# Side-chain swaps in a nanobody against a RelE/ParE family toxin

The target was a bacterial RelE/ParE family toxin from a type II toxin-antitoxin system. Its binding site lay across several strands and the adjoining loops and helices.

Target sequence: MFEVIYNKQAERALLKLPDNLAKRIRKKMRIIAQNPYGHHNNVTKLKDRPGYRLRVGDWRVIYKILDGQVCILVVKIAPRGSVYR

Starting nanobody (VHH) sequence: QVQLQESGGGLVQAGGSLRLSCAASGRTYDIVDVGWYRQAPGKEREFVATIFITGKTKYADSVKGRFTISRDNAKNTVYLQMNSLKPEDTAVYYCAAVEVWNYKGSGDLPEEYGYWGQGTQVTVSS

Numbering was sequential along each chain and followed no antibody scheme. Residues belong to the nanobody unless assigned to the target.

In the starting CDR3 loop, Trp101 lay against target Leu46, Arg49, Pro50, Ile62, Lys64 and Val75, Val100 against target Lys64, and Tyr103 against target Leu66 and Gln69. CDR2 met target Ile5, Gln69 and Cys71, while CDR1 hydrogen-bonded to target Asn7 and Gln69.

Each variant was built on and compared with the baseline, the best design up to that point. All structures and effects were computed, and none was confirmed by experiment.

## Phenylalanine in place of Tyr29, lysine in place of Ser106

The predicted effect was neutral, and the swaps were not kept. Phe29 preserved the backbone hydrogen bond to target Asn7 and added contact with target Lys8, while the previously unengaged position 106 reached target Gly68. Tyr103, however, lost its hydrogen bond to target Gln69.

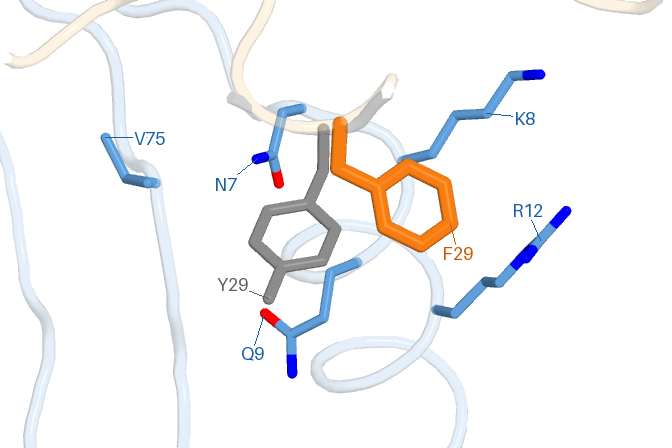
Phenylalanine (orange) in place of Tyr29 (gray), with target Asn7, Lys8 and Arg12 in blue. Here and below, any dashes link polar atoms that lie close in one sampled model; the description keeps to bonds found in a majority of the models.

## Lysine in place of Tyr29, isoleucine in place of Tyr103

This variant was a much poorer predicted binder and could not be placed reliably. Isoleucine lacked the ring and hydroxyl that had engaged target Leu66 and Gln69, and Lys29 may have been repelled by target Arg12.

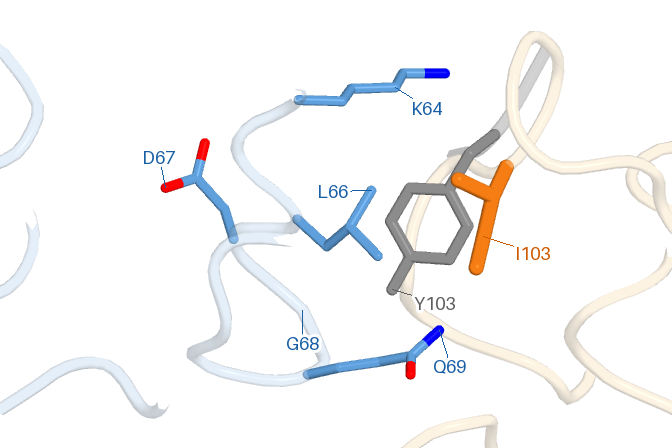
Isoleucine in place of Tyr103, near target Leu66 and Gln69.

## Glutamine in place of both Trp101 and Tyr103

The pair was predicted to destabilize the complex greatly. No dependable binding geometry emerged, plausibly because flexible, polar glutamines could not cover the nonpolar surface beneath the two aromatic side chains.

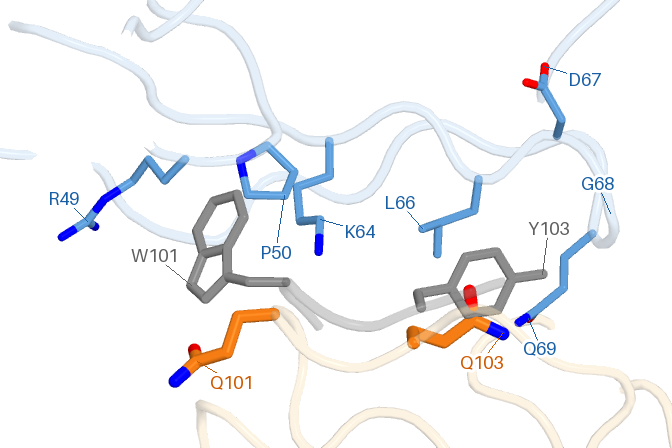
Glutamines in place of Trp101 and Tyr103, near target Pro50, Lys64 and Leu66.

## Methionine in place of Tyr29, valine in place of Ile53, phenylalanine in place of Tyr103

The predicted effect was strongly negative, leaving the nanobody's position uncertain. Valine offered less bulk to target Ile5, and phenylalanine lacked the hydroxyl that had bonded to the backbone of target Gln69. Neither loss could be separated from the swap at position 29.

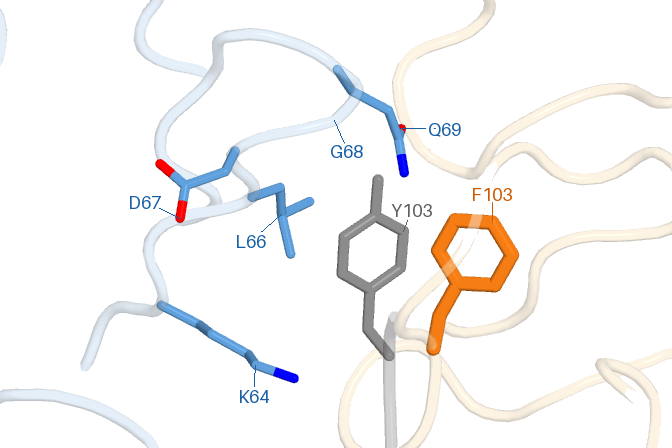
Phenylalanine in place of Tyr103, beside target Leu66 and Gln69.

## Alanine in place of Asp33, proline in place of Asp108, glycine in place of Leu109

Predicted binding was essentially unchanged, and the starting design remained the baseline. Positions 33, 53 and 103 lost hydrogen bonds to target Gln69, perhaps offset by new ones from Thr54 and Lys56 and by Ile53 reaching target Leu73. Positions 108 and 109 stayed unengaged.

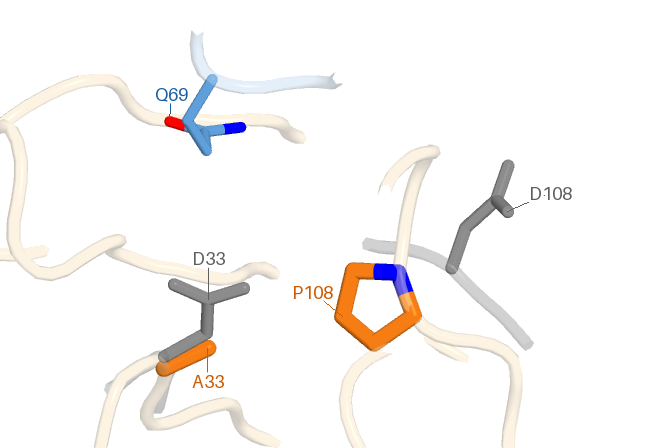
Alanine in place of Asp33 and proline in place of Asp108, with target Gln69.

## Aspartate in place of Tyr29, glutamate in place of Phe52

The predicted effect was positive, and this variant became the baseline. Asp29 retained the backbone hydrogen bond to target Asn7 and added a salt bridge to target Arg12, which neutral tyrosine could not form. Glu52 rested against target Gln69, as phenylalanine had. Charge pairing was a plausible explanation, although neither swap was tested alone.

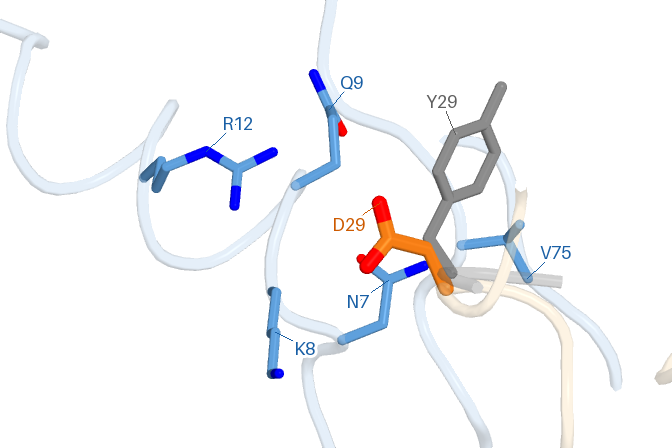
Aspartate in place of Tyr29, near target Asn7 and Arg12.

## Phenylalanine in place of Glu52, serine in place of Thr54

This variant was a comparable predicted binder and was not adopted. Ser54 traded threonine's packing against target Ile5 and Cys71 for hydrogen bonds to target Gln69, while Val100 lost its backbone bond to target Lys64. Phe52 still met target Gln69, suggesting that position 52 did not require a charge.

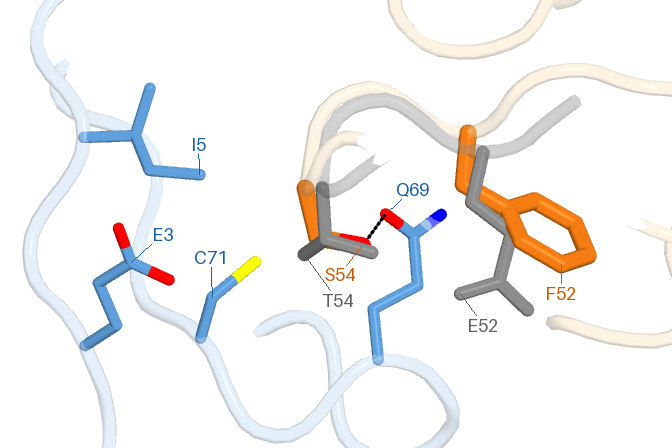
Serine in place of Thr54 and phenylalanine in place of Glu52, with target Ile5, Gln69 and Cys71.

## Methionine in place of Asp30, arginine in place of Lys56

These swaps were predicted to stabilize the complex, and both were carried forward. Asp30 had only grazed target Asn7 and Val75, whereas Met30 settled against that valine, probably a better match for its nonpolar surface. Position 56, previously free, now brushed target Gly68 and Gln69. Trp101 exchanged contact with target Leu46 for target Gly51, and Val100 lost its backbone bond to target Lys64.

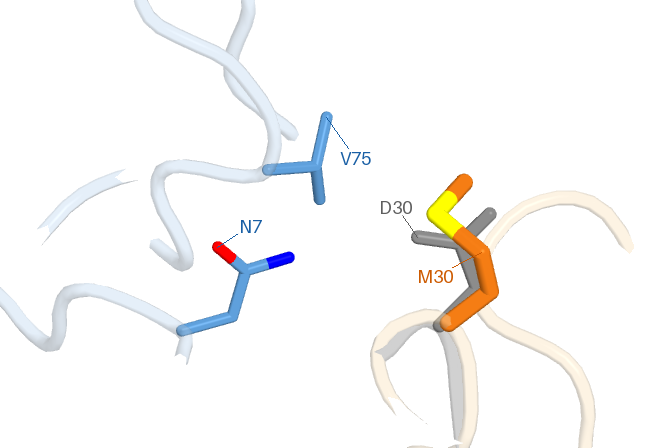
Methionine in place of Asp30, beside target Asn7 and Val75.

## Aspartate in place of Asn102, glycine in place of Ser106, arginine in place of Leu109

The result was a better predicted binder, which became the baseline. None of these positions touched the target consistently before or after, so direct contacts did not explain the gain. Val100 recovered its bond to target Lys64 and Trp101 its contact with target Leu46, possibly through a change in CDR3 shape.

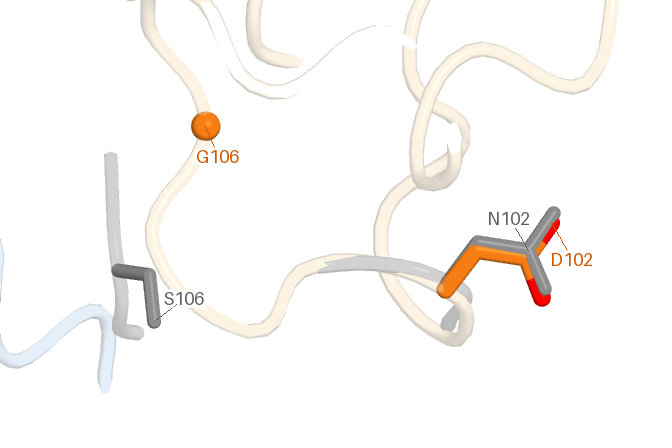
Aspartate in place of Asn102 and glycine in place of Ser106, with no target residue close enough to draw.

## Alanine in place of Asp29, tyrosine in place of Trp101

The predicted effect was large and negative, with no trustworthy placement on the target. Alanine could not pair with target Arg12, and tyrosine's smaller ring probably covered less of the patch around target Ile62 and Val75.

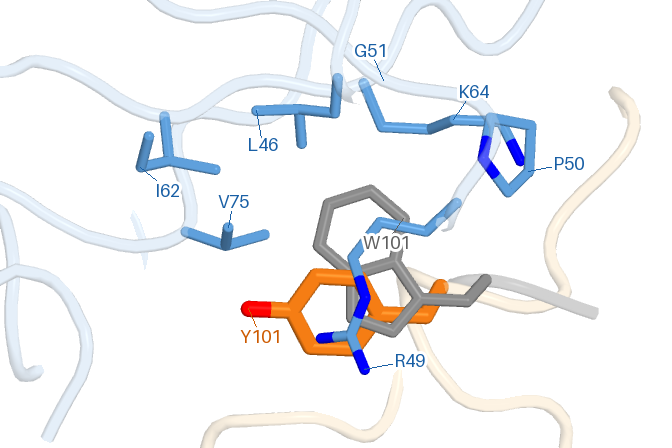
Tyrosine in place of Trp101, overlaid on the earlier design's pose, with target Leu46, Ile62 and Val75.

## Leucine in place of Trp101, histidine in place of Tyr103

Together these swaps were predicted to destabilize the complex severely, and its geometry was unresolved. Leucine, though hydrophobic, lacked tryptophan's broad, flat face. Histidine may have been too short to reach the backbone of target Gly68, by now a hydrogen-bond partner of Tyr103.

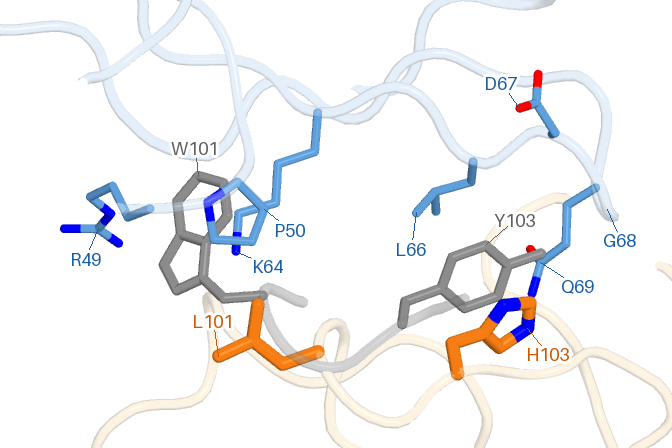
Leucine in place of Trp101 and histidine in place of Tyr103, near target Pro50, Lys64 and Leu66.

## Aspartate in place of both Glu52 and Tyr103

A far poorer predicted binder resulted. Asp52 still met target Gln69, but Asp103 kept none of tyrosine's contacts, and framework Asn73 and Asn76 lost hydrogen bonds to target Lys8. A new salt bridge between Asp29 and target Arg49 suggested that the nanobody had shifted.

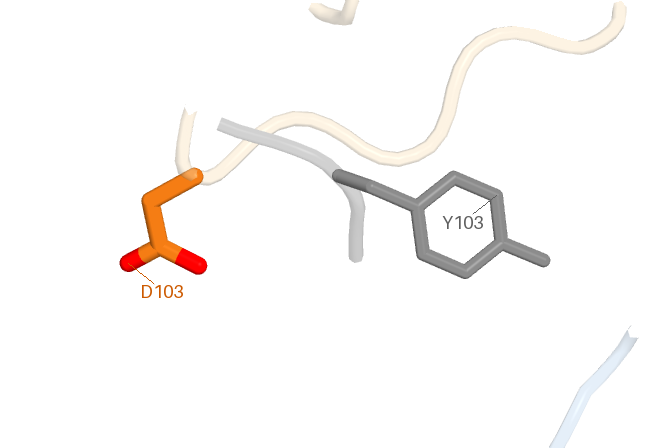
Aspartate in place of Tyr103, with the old binder overlaid on the new pose and no target residue close enough to draw.

## Threonine in place of Ile53, phenylalanine in place of Thr54, histidine in place of Arg56

The predicted effect was sharply negative, and no reliable complex was obtained. Threonine brought polarity beside target Ile5, phenylalanine may have crowded target Cys71, and histidine perhaps could not reproduce the bond that Arg56 now made to the backbone of target Gly68.

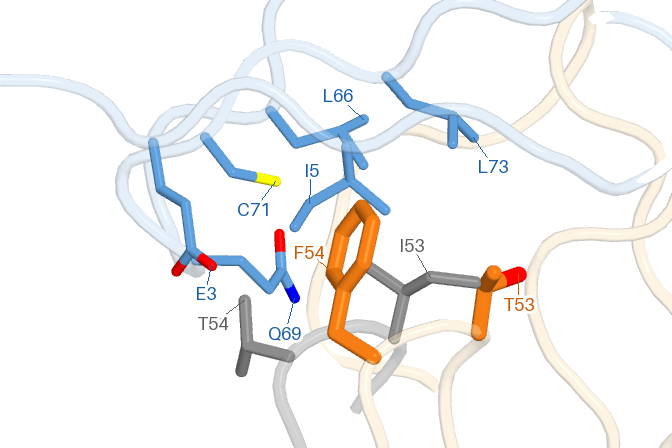
Phenylalanine in place of Thr54 and threonine in place of Ile53, with target Ile5, Gln69 and Cys71.

## Tyrosine in place of Asp33, aspartate in place of Trp101

This combination was predicted to destabilize the complex greatly. Tryptophan's extensive packing gave way to glancing contact with target Pro50 and Lys64, consistent with aspartate being too small and polar for the patch. Tyr33 lay against target Gln69 without the former hydrogen bond, and Arg56, Val100 and Tyr103 also lost interactions.

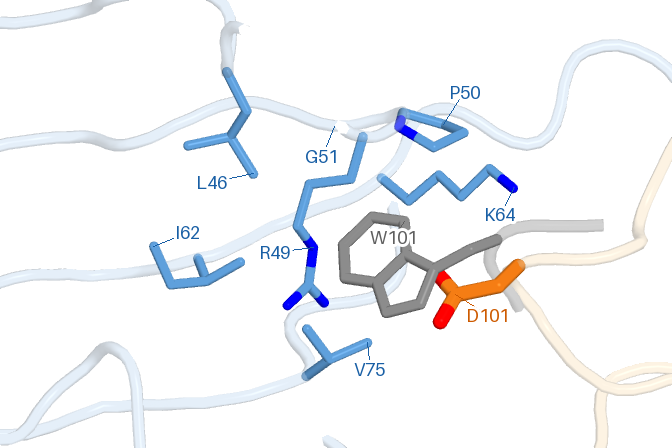
Aspartate in place of Trp101, with target Pro50, Ile62, Lys64 and Val75.

## Threonine in place of Asp33, tyrosine in place of Glu52

The predicted effect was negligible, so the baseline stood. Thr33 preserved the hydrogen bond to target Gln69, and Tyr52 the packing against it. New contacts from Val32 and Thr54 may have balanced lost bonds to target Lys64 and Gly68 and the approach of Arg27 to the like-charged target Arg85.

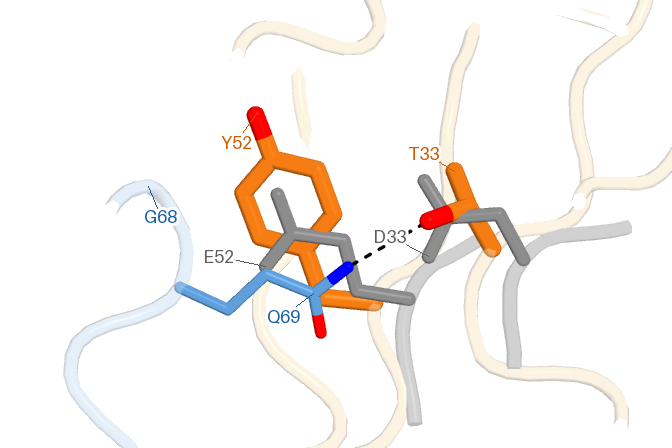
Tyrosine in place of Glu52 and threonine in place of Asp33, near target Gly68 and Gln69.

## Tyrosine in place of Asp33, phenylalanine in place of Ile53

The variant was a much poorer predicted binder. Phe53 reached target Leu73 as well as target Ile5, but both swapped positions lost their hydrogen bonds to target Gln69. Backbone bonds to target Lys8 and Lys64 also disappeared, suggesting that the added bulk displaced neighboring loops.

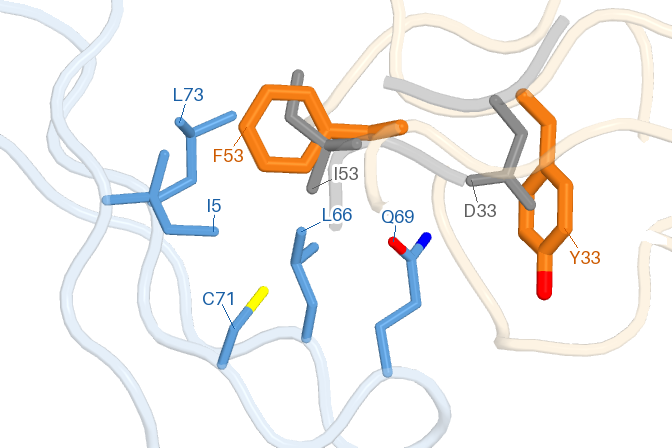
Phenylalanine in place of Ile53 and tyrosine in place of Asp33, with target Ile5, Gln69 and Leu73.

## Phenylalanine in place of Glu52, aspartate in place of Glu99, proline in place of Tyr103

These swaps had a strongly negative predicted effect. Pro103, lacking both an aromatic ring and a backbone amide hydrogen, merely skimmed target Lys64, although Asp102 picked up a backbone bond to that residue. Position 52 still contacted target Gln69, position 99 remained unengaged, and Met30 left target Val75.

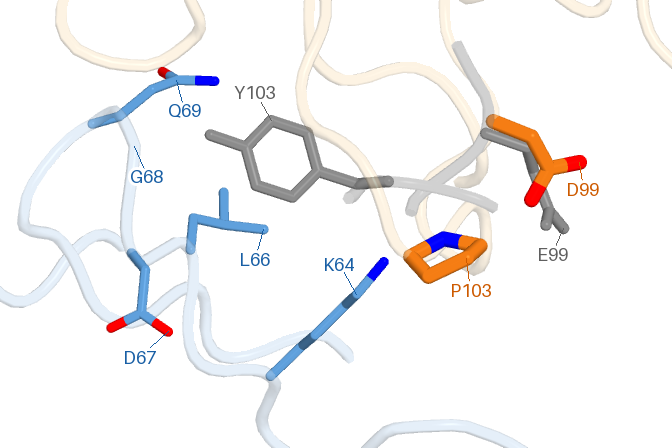
Proline in place of Tyr103 and aspartate in place of Glu99, with target Lys64, Leu66 and Gln69.

## Tyrosine in place of Val32, histidine in place of Arg56

The swaps were predicted to destabilize the complex severely, leaving its arrangement in doubt. Val32 had lightly touched target Leu66 and Leu73, where tyrosine may not have fitted. Histidine may also have forfeited arginine's bond to target Gly68.

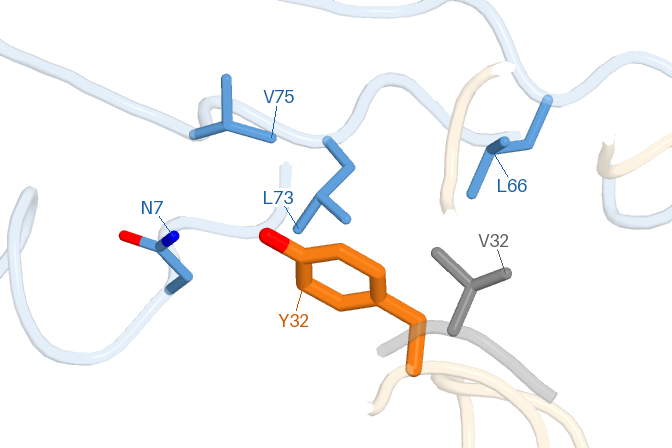
Tyrosine in place of Val32, overlaid on the earlier design's pose, with target Leu66 and Leu73.

## Tyrosine in place of Glu52, tryptophan in place of Tyr103

The predicted effect was negative, and the baseline was retained. Trp103 kept the backbone bond to target Lys64 and the packing against target Leu66 and Gln69, and position 52 still met that glutamine. Positions 56 and 103 both lost hydrogen bonds to target Gly68. The preserved aromatic packing may have limited the penalty.

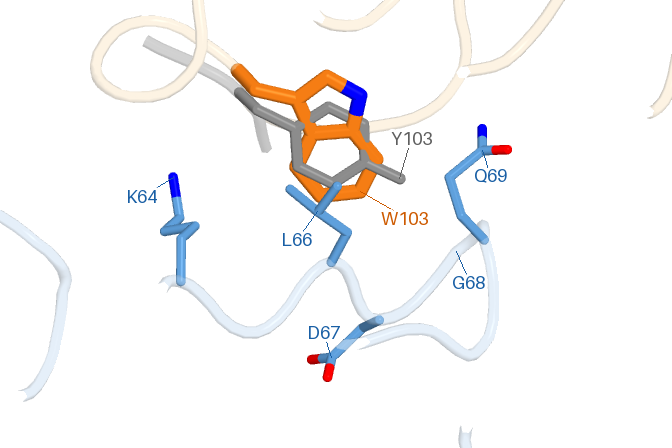
Tryptophan in place of Tyr103, near target Lys64, Leu66, Gly68 and Gln69.

## The final design and what the predictions favored

The best design carried Asp29, Met30, Glu52, Arg56, Asp102, Gly106 and Arg109. It was a far better predicted binder than the starting nanobody, with a confidently modelled interface.

Final sequence: QVQLQESGGGLVQAGGSLRLSCAASGRTDMIVDVGWYRQAPGKEREFVATIEITGRTKYADSVKGRFTISRDNAKNTVYLQMNSLKPEDTAVYYCAAVEVWDYKGGGDRPEEYGYWGQGTQVTVSS

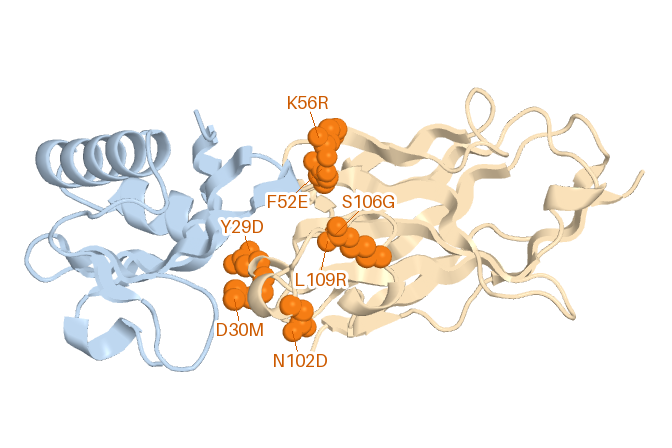
The final complex, with the target in pale blue, the nanobody in pale orange and side chains differing from the start as orange spheres.

The predictions favored an interface carried by Trp101, Tyr103 and Ile53. These supplied, respectively, a broad aromatic face around target Ile62 and Val75, a hydroxyl-bearing ring beside target Leu66 and Gly68, and a branched hydrophobic chain against target Ile5. Every variant that replaced one of them fared worse, even with similar chemistry, although other swaps always came along.

Around this core, the favored designs had an acidic residue at position 29 facing target Arg12, a nonpolar one at 30 against target Val75, and arginine at 56 near target Gly68. These arrived in combined swaps, as did the CDR3 changes outside the interface, so their individual contributions remained inferences. Position 52 accepted glutamate or an aromatic ring, and positions 33 and 54 tolerated small side chains.

The predictions argued against replacing either CDR3 aromatic anchor and against introducing bulky rings at positions 32, 33, 53 or 54.